User: A phenylalanine sits on a helix at this site on the TsaB subunit of N6-L-threonylcarbamoyladenine synthase from Candidatus Campylobacter infans. The binder is a nanobody, and both chains are numbered sequentially.

Target: MLKKMKKIDLLVIALGAPLLVGVYENGSLIESKSFDEQASEALILALCDFNQKYHIQKIIYANTPGSFMGLKVAFVILKSYAIAKDCELFGVSGFALNAGGAIRANKNFCFVQENGKITLKKAEPTSFVLPQSLNDLSLSAQAEPVYCIEPV

Starting binder: QVQLQESGGGLVQAGGSLRLSCAVSGSSIIFDEMGWYRQAPGKQREFVASIFINGLPIYRDSVKGRFTISRDNAKNTVYLQMNSLKPEDTAVYYCNADTDYPGLGGRGYSYWGQGTQVTVSS

Expert: That is target F68. All structures and outcomes here are computed predictions, unchecked by experiment. Each mutant is compared with the baseline, the best design so far.

User: In CDR3, D98 forms a salt bridge with target K107. Does D98L make a better or worse binder?

Expert: Worse, by prediction. No reliable pose emerges, plausibly because leucine cannot pair with lysine's charge.

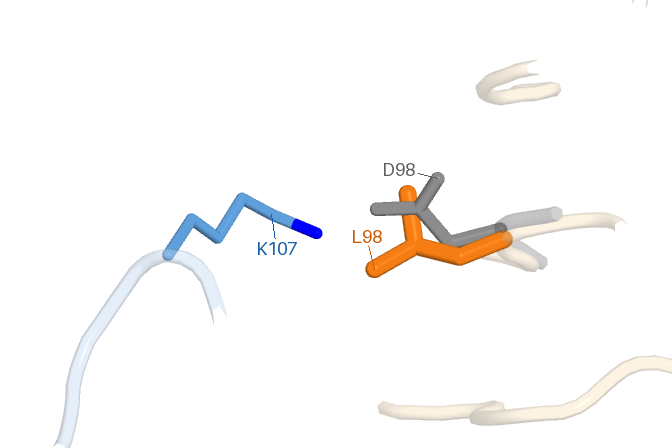
D98L beside target K107, with the old side chain gray, the new one orange and target residues blue. Each close-up shows one of several predicted models, with close polar atoms joined by dashes; the text goes by what most predictions agree on, which may be fewer bonds.

User: N96, also in CDR3, hydrogen-bonds to target K107. Should N96Y bind worse than the baseline?

Expert: Yes, it is predicted to. Its placement is uncertain; tyrosine may be too bulky here.

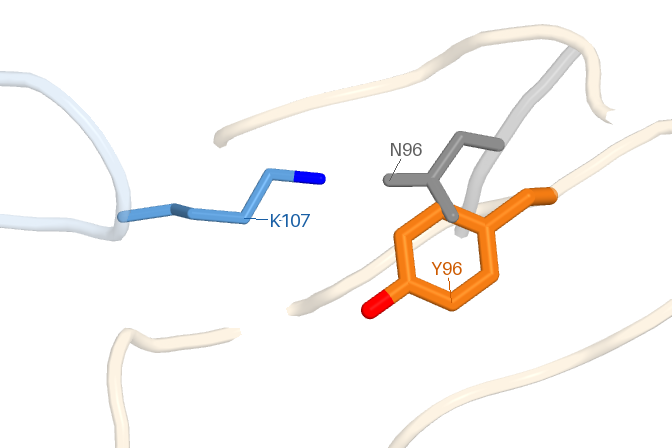
N96Y beside target K107.

User: CDR3's L104 rests against target A14, V73 and A74. How does L104F alter the interaction?

Expert: Predicted binding is about the same, so leucine stays. The ring adds target A39, S40, L43 and G70, but these contacts bring no evident benefit.

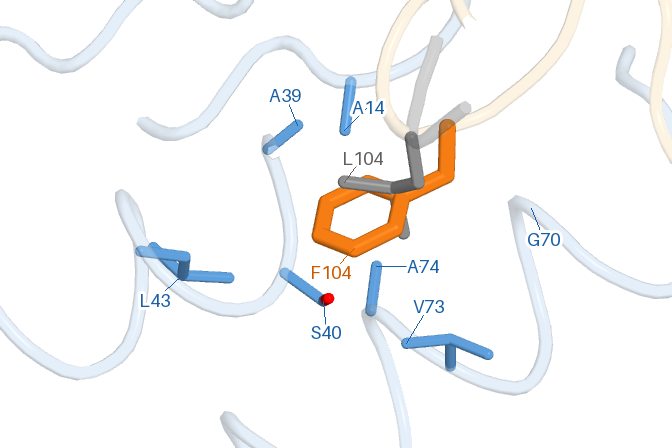
L104F among target A14, A39, L43, V73 and A74.

User: E33 in CDR1 hydrogen-bonds to target N106. Could E33A tighten the hold?

Expert: No, a looser hold is predicted. The pose becomes unreliable, perhaps because alanine cannot accept that bond.

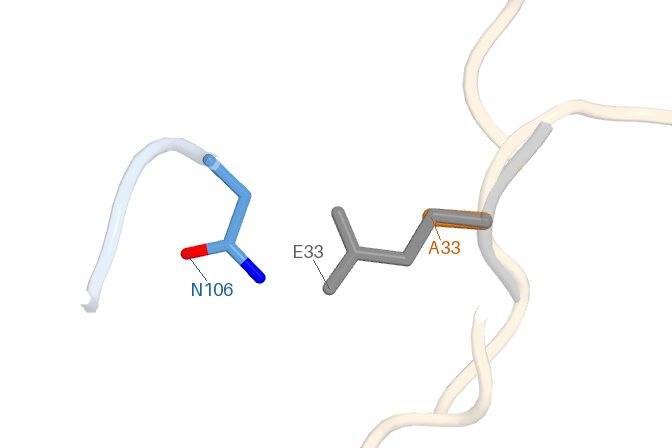
E33A beside target N106.

User: CDR2's I53 leans on target F68. Is I53Y better or worse?

Expert: Better in the model, and it becomes the baseline. Tyrosine keeps that contact, while binder I30 gains target M69 and binder D32 hydrogen-bonds to the backbone of target F68 and M69. Pairing aromatic rings may help seat CDR1.

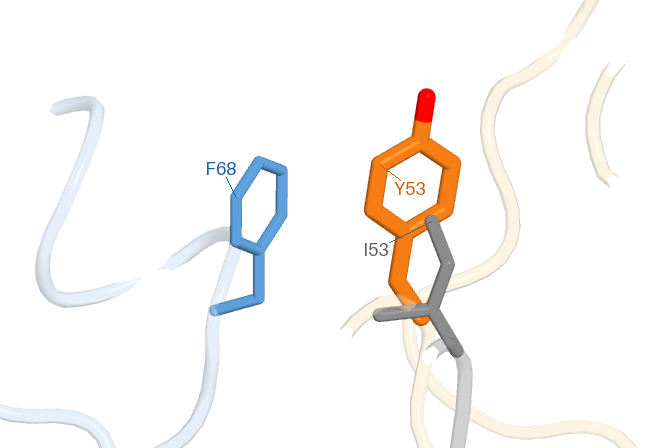
I53Y beside target F68.

User: E33 bonds to target N106, and CDR2's N54 now touches target I149. Should E33D/N54S bind worse?

Expert: No, it should bind better, and both replacements are kept. Aspartate preserves the bond, serine only grazes target Y147 and C148, and binder I30 reaches target F68. Shorter side chains may fit more comfortably, though neither can be credited alone.

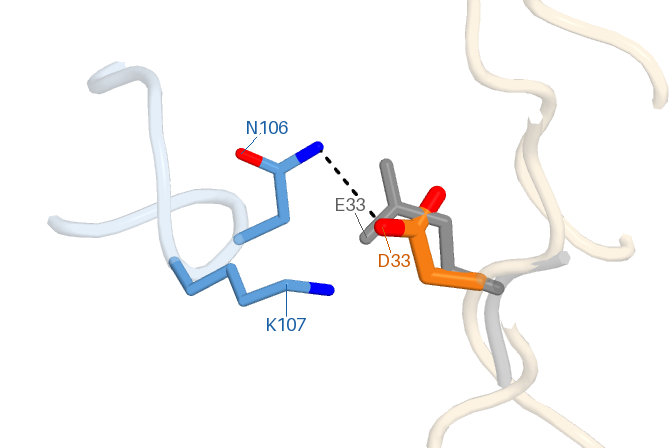
E33D beside target N106 and K107.

User: P102 in CDR3 just brushes target G16. What does P102T do to the interaction?

Expert: It enhances predicted binding and carries forward. Threonine settles against target L15 and G16, and binder D100 gains a hydrogen bond to target S67. Removing proline's constraint may let the loop adjust.

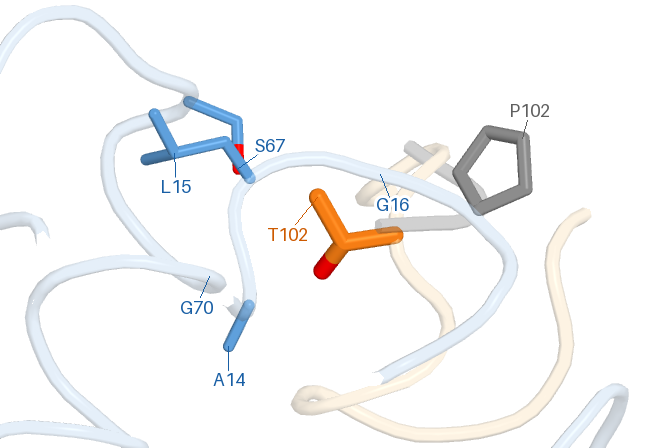
P102T near target L15, G16 and S67.

User: I30 in CDR1 contacts target F68 and M69; I58 in CDR2, target F109 and L120; and L104, target A14, A39, S40, G70 and V73. Could I30W/I58Y/L104N grip more tightly?

Expert: No, the predicted grip is far looser, so the baseline stands. The binder shifts: W30 loses target F68, Y58 adds a hydrogen bond to target N106, and N104 merely skims target D36. Asparagine may suit leucine's largely nonpolar patch poorly, but any of the three could be responsible.

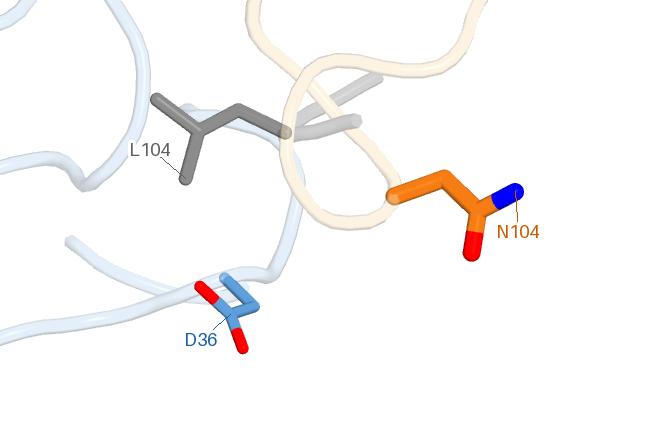
L104N near target D36.

User: CDR2's F52 lies against target A105, N106 and L120. Does F52M make a better or worse binder?

Expert: A better one, by prediction, and the new baseline. Methionine trades target N106 for S67 and F111, while binder S54 hydrogen-bonds to the backbone of target C148. A flexible hydrophobic chain probably fits better than a rigid ring.

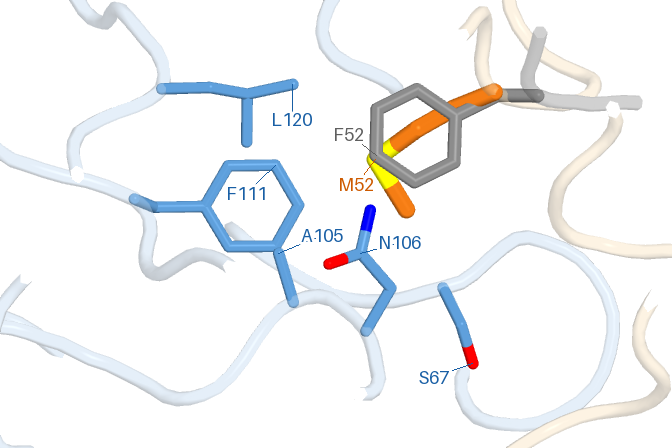
F52M among target S67, A105, N106, F111 and L120.

User: S28 in CDR1 has no lasting target contact. Should S28T bind worse?

Expert: No, about the same is expected, and serine stays. Threonine makes no lasting contact either, which likely explains the indifference.

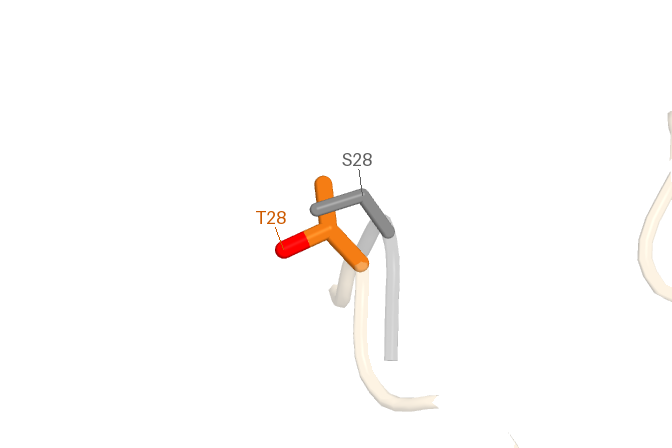
S28T, with no target residue close enough to draw.

User: Y53 touches target F68; CDR2's L56, target F111, L120 and C148; and T102 now only grazes the target, around G16, S67 and A105. How does Y53F/L56I/T102G alter the interaction?

Expert: Predicted binding is greatly diminished, and the mutant is dropped. Without a dependable pose, contacts cannot explain why. The missing hydroxyl, altered branching or a floppier loop could each contribute.

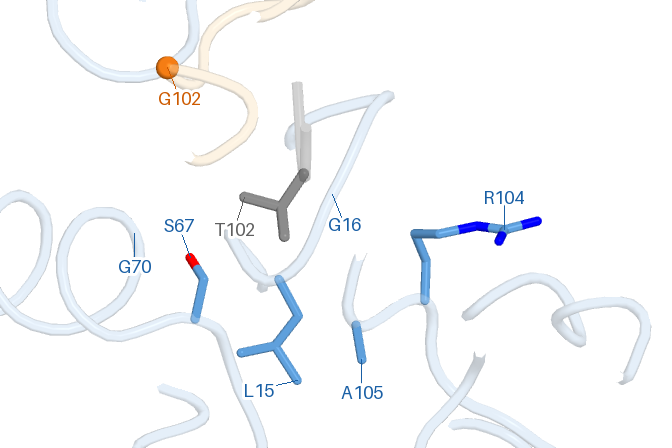
T102G near target L15, G16, S67 and A105.

User: CDR1's D32 touches target S67 and M69 and bonds to the backbone of target F68 and M69. In CDR3, G105 brushes target Q38 and G108 has no steady partner. Could D32E/G105S/G108A tighten the hold?

Expert: Yes, a tighter hold is predicted, and all three join the baseline. Glutamate keeps both backbone bonds and lies against target F68. Binder S105 and A108 make no steady contact, but binder L104 gains target A14, L15 and G16. Longer reach or a stiffer CDR3 could be the reason.

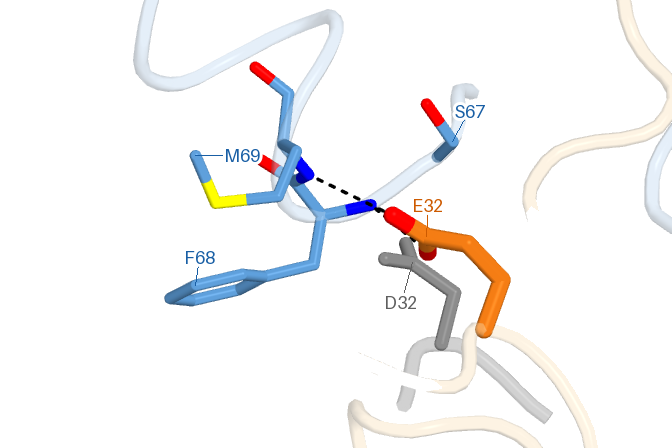
D32E beside target S67, F68 and M69.

User: D98 now simply rests against target K107. Is D98T better or worse?

Expert: Worse in the model, so aspartate stays. Threonine loses the contact. As with leucine, the result suggests that negative charge helps near this lysine.

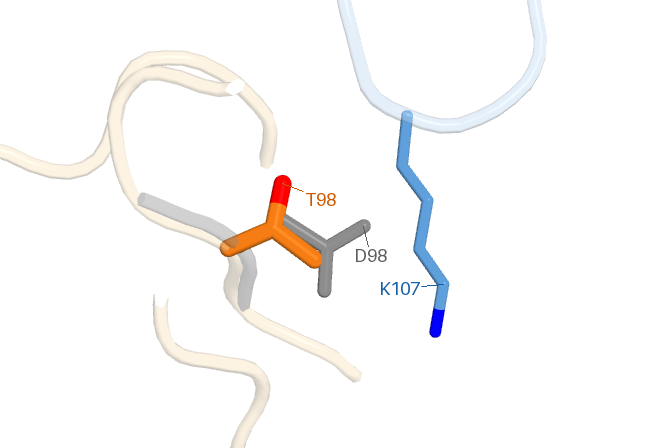
D98T near target K107.

User: M52 contacts target A105, F111 and L120, D98 meets target K107, and CDR3's G103 skims target A17 and D36. Should M52F/D98W/G103F bind worse?

Expert: Yes, far worse by prediction, and it is discarded. The binder shifts, with W98 against target N106 and K107, and F103 against a broad patch including target A39, V73 and I77. Binder S54 and L56 both lose target C148. Undoing the favorable methionine and removing the charge may outweigh the new packing, though the effects cannot be separated.

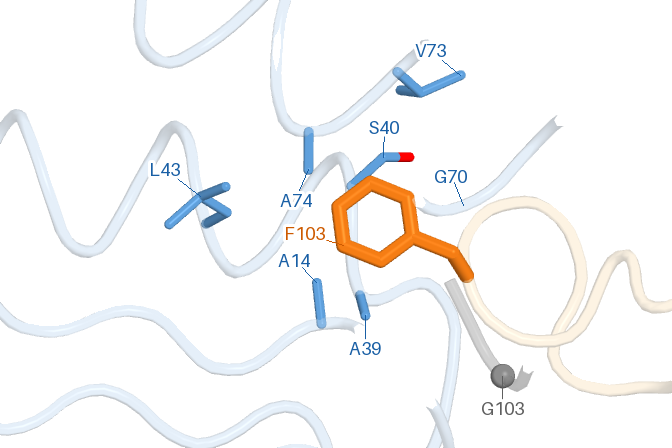
G103F among target A14, A39, S40, V73 and A74.

User: E32 touches target S67 and F68 and bonds to the backbone of target F68 and M69. What does E32F do to the interaction?

Expert: It sharply weakens predicted binding, leaving the baseline in place. Phenylalanine finds no steady contact, and binder I30 loses target M69. The likely cause is that the ring cannot replace the carboxylate's hydrogen bonds.

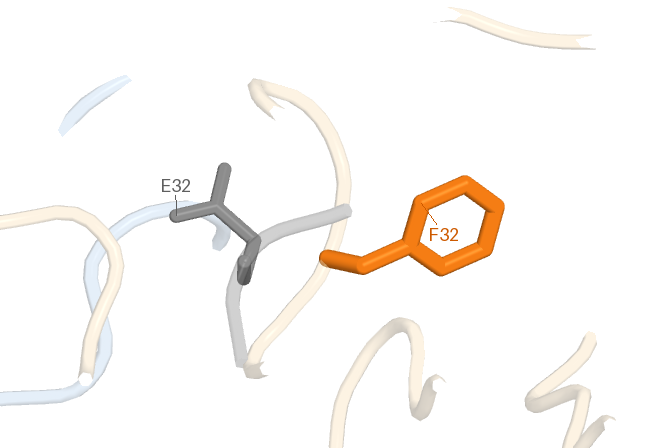
E32F, with no target residue close enough to draw.

User: Which design is best overall, and what does this target want?

Expert: The best carries D32E/E33D/F52M/I53Y/N54S/P102T/G105S/G108A. It is predicted to bind far better than the start, with a confidently modelled interface.

Final binder: QVQLQESGGGLVQAGGSLRLSCAVSGSSIIFEDMGWYRQAPGKQREFVASIMYSGLPIYRDSVKGRFTISRDNAKNTVYLQMNSLKPEDTAVYYCNADTDYTGLSGRAYSYWGQGTQVTVSS

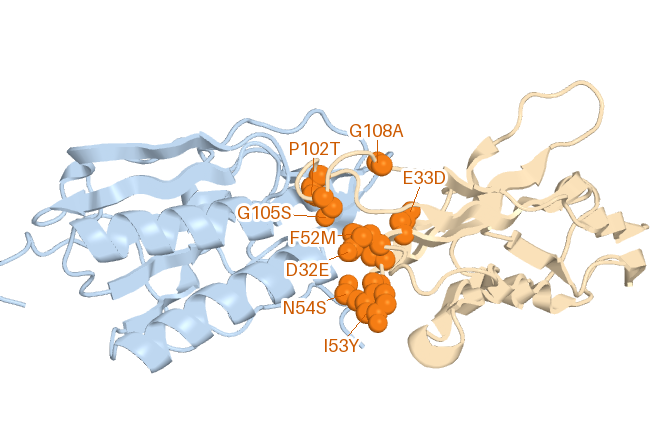
The final complex, with the target pale blue, the binder pale orange and changed side chains as orange spheres.

The predictions favor acidic side chains at three binder positions: 32 for the backbone of target F68 and M69, 33 for target N106, and 98 near target K107. They also favor tyrosine at 53 against target F68, flexible methionine at 52 near target F111 and L120, and threonine over proline at 102. Binder L56 and I58 supply hydrophobic packing around target L120, and position 104 accepts leucine or phenylalanine.

They argue against removing those acids, placing tyrosine at binder position 96, or adding bulk just to gain contacts.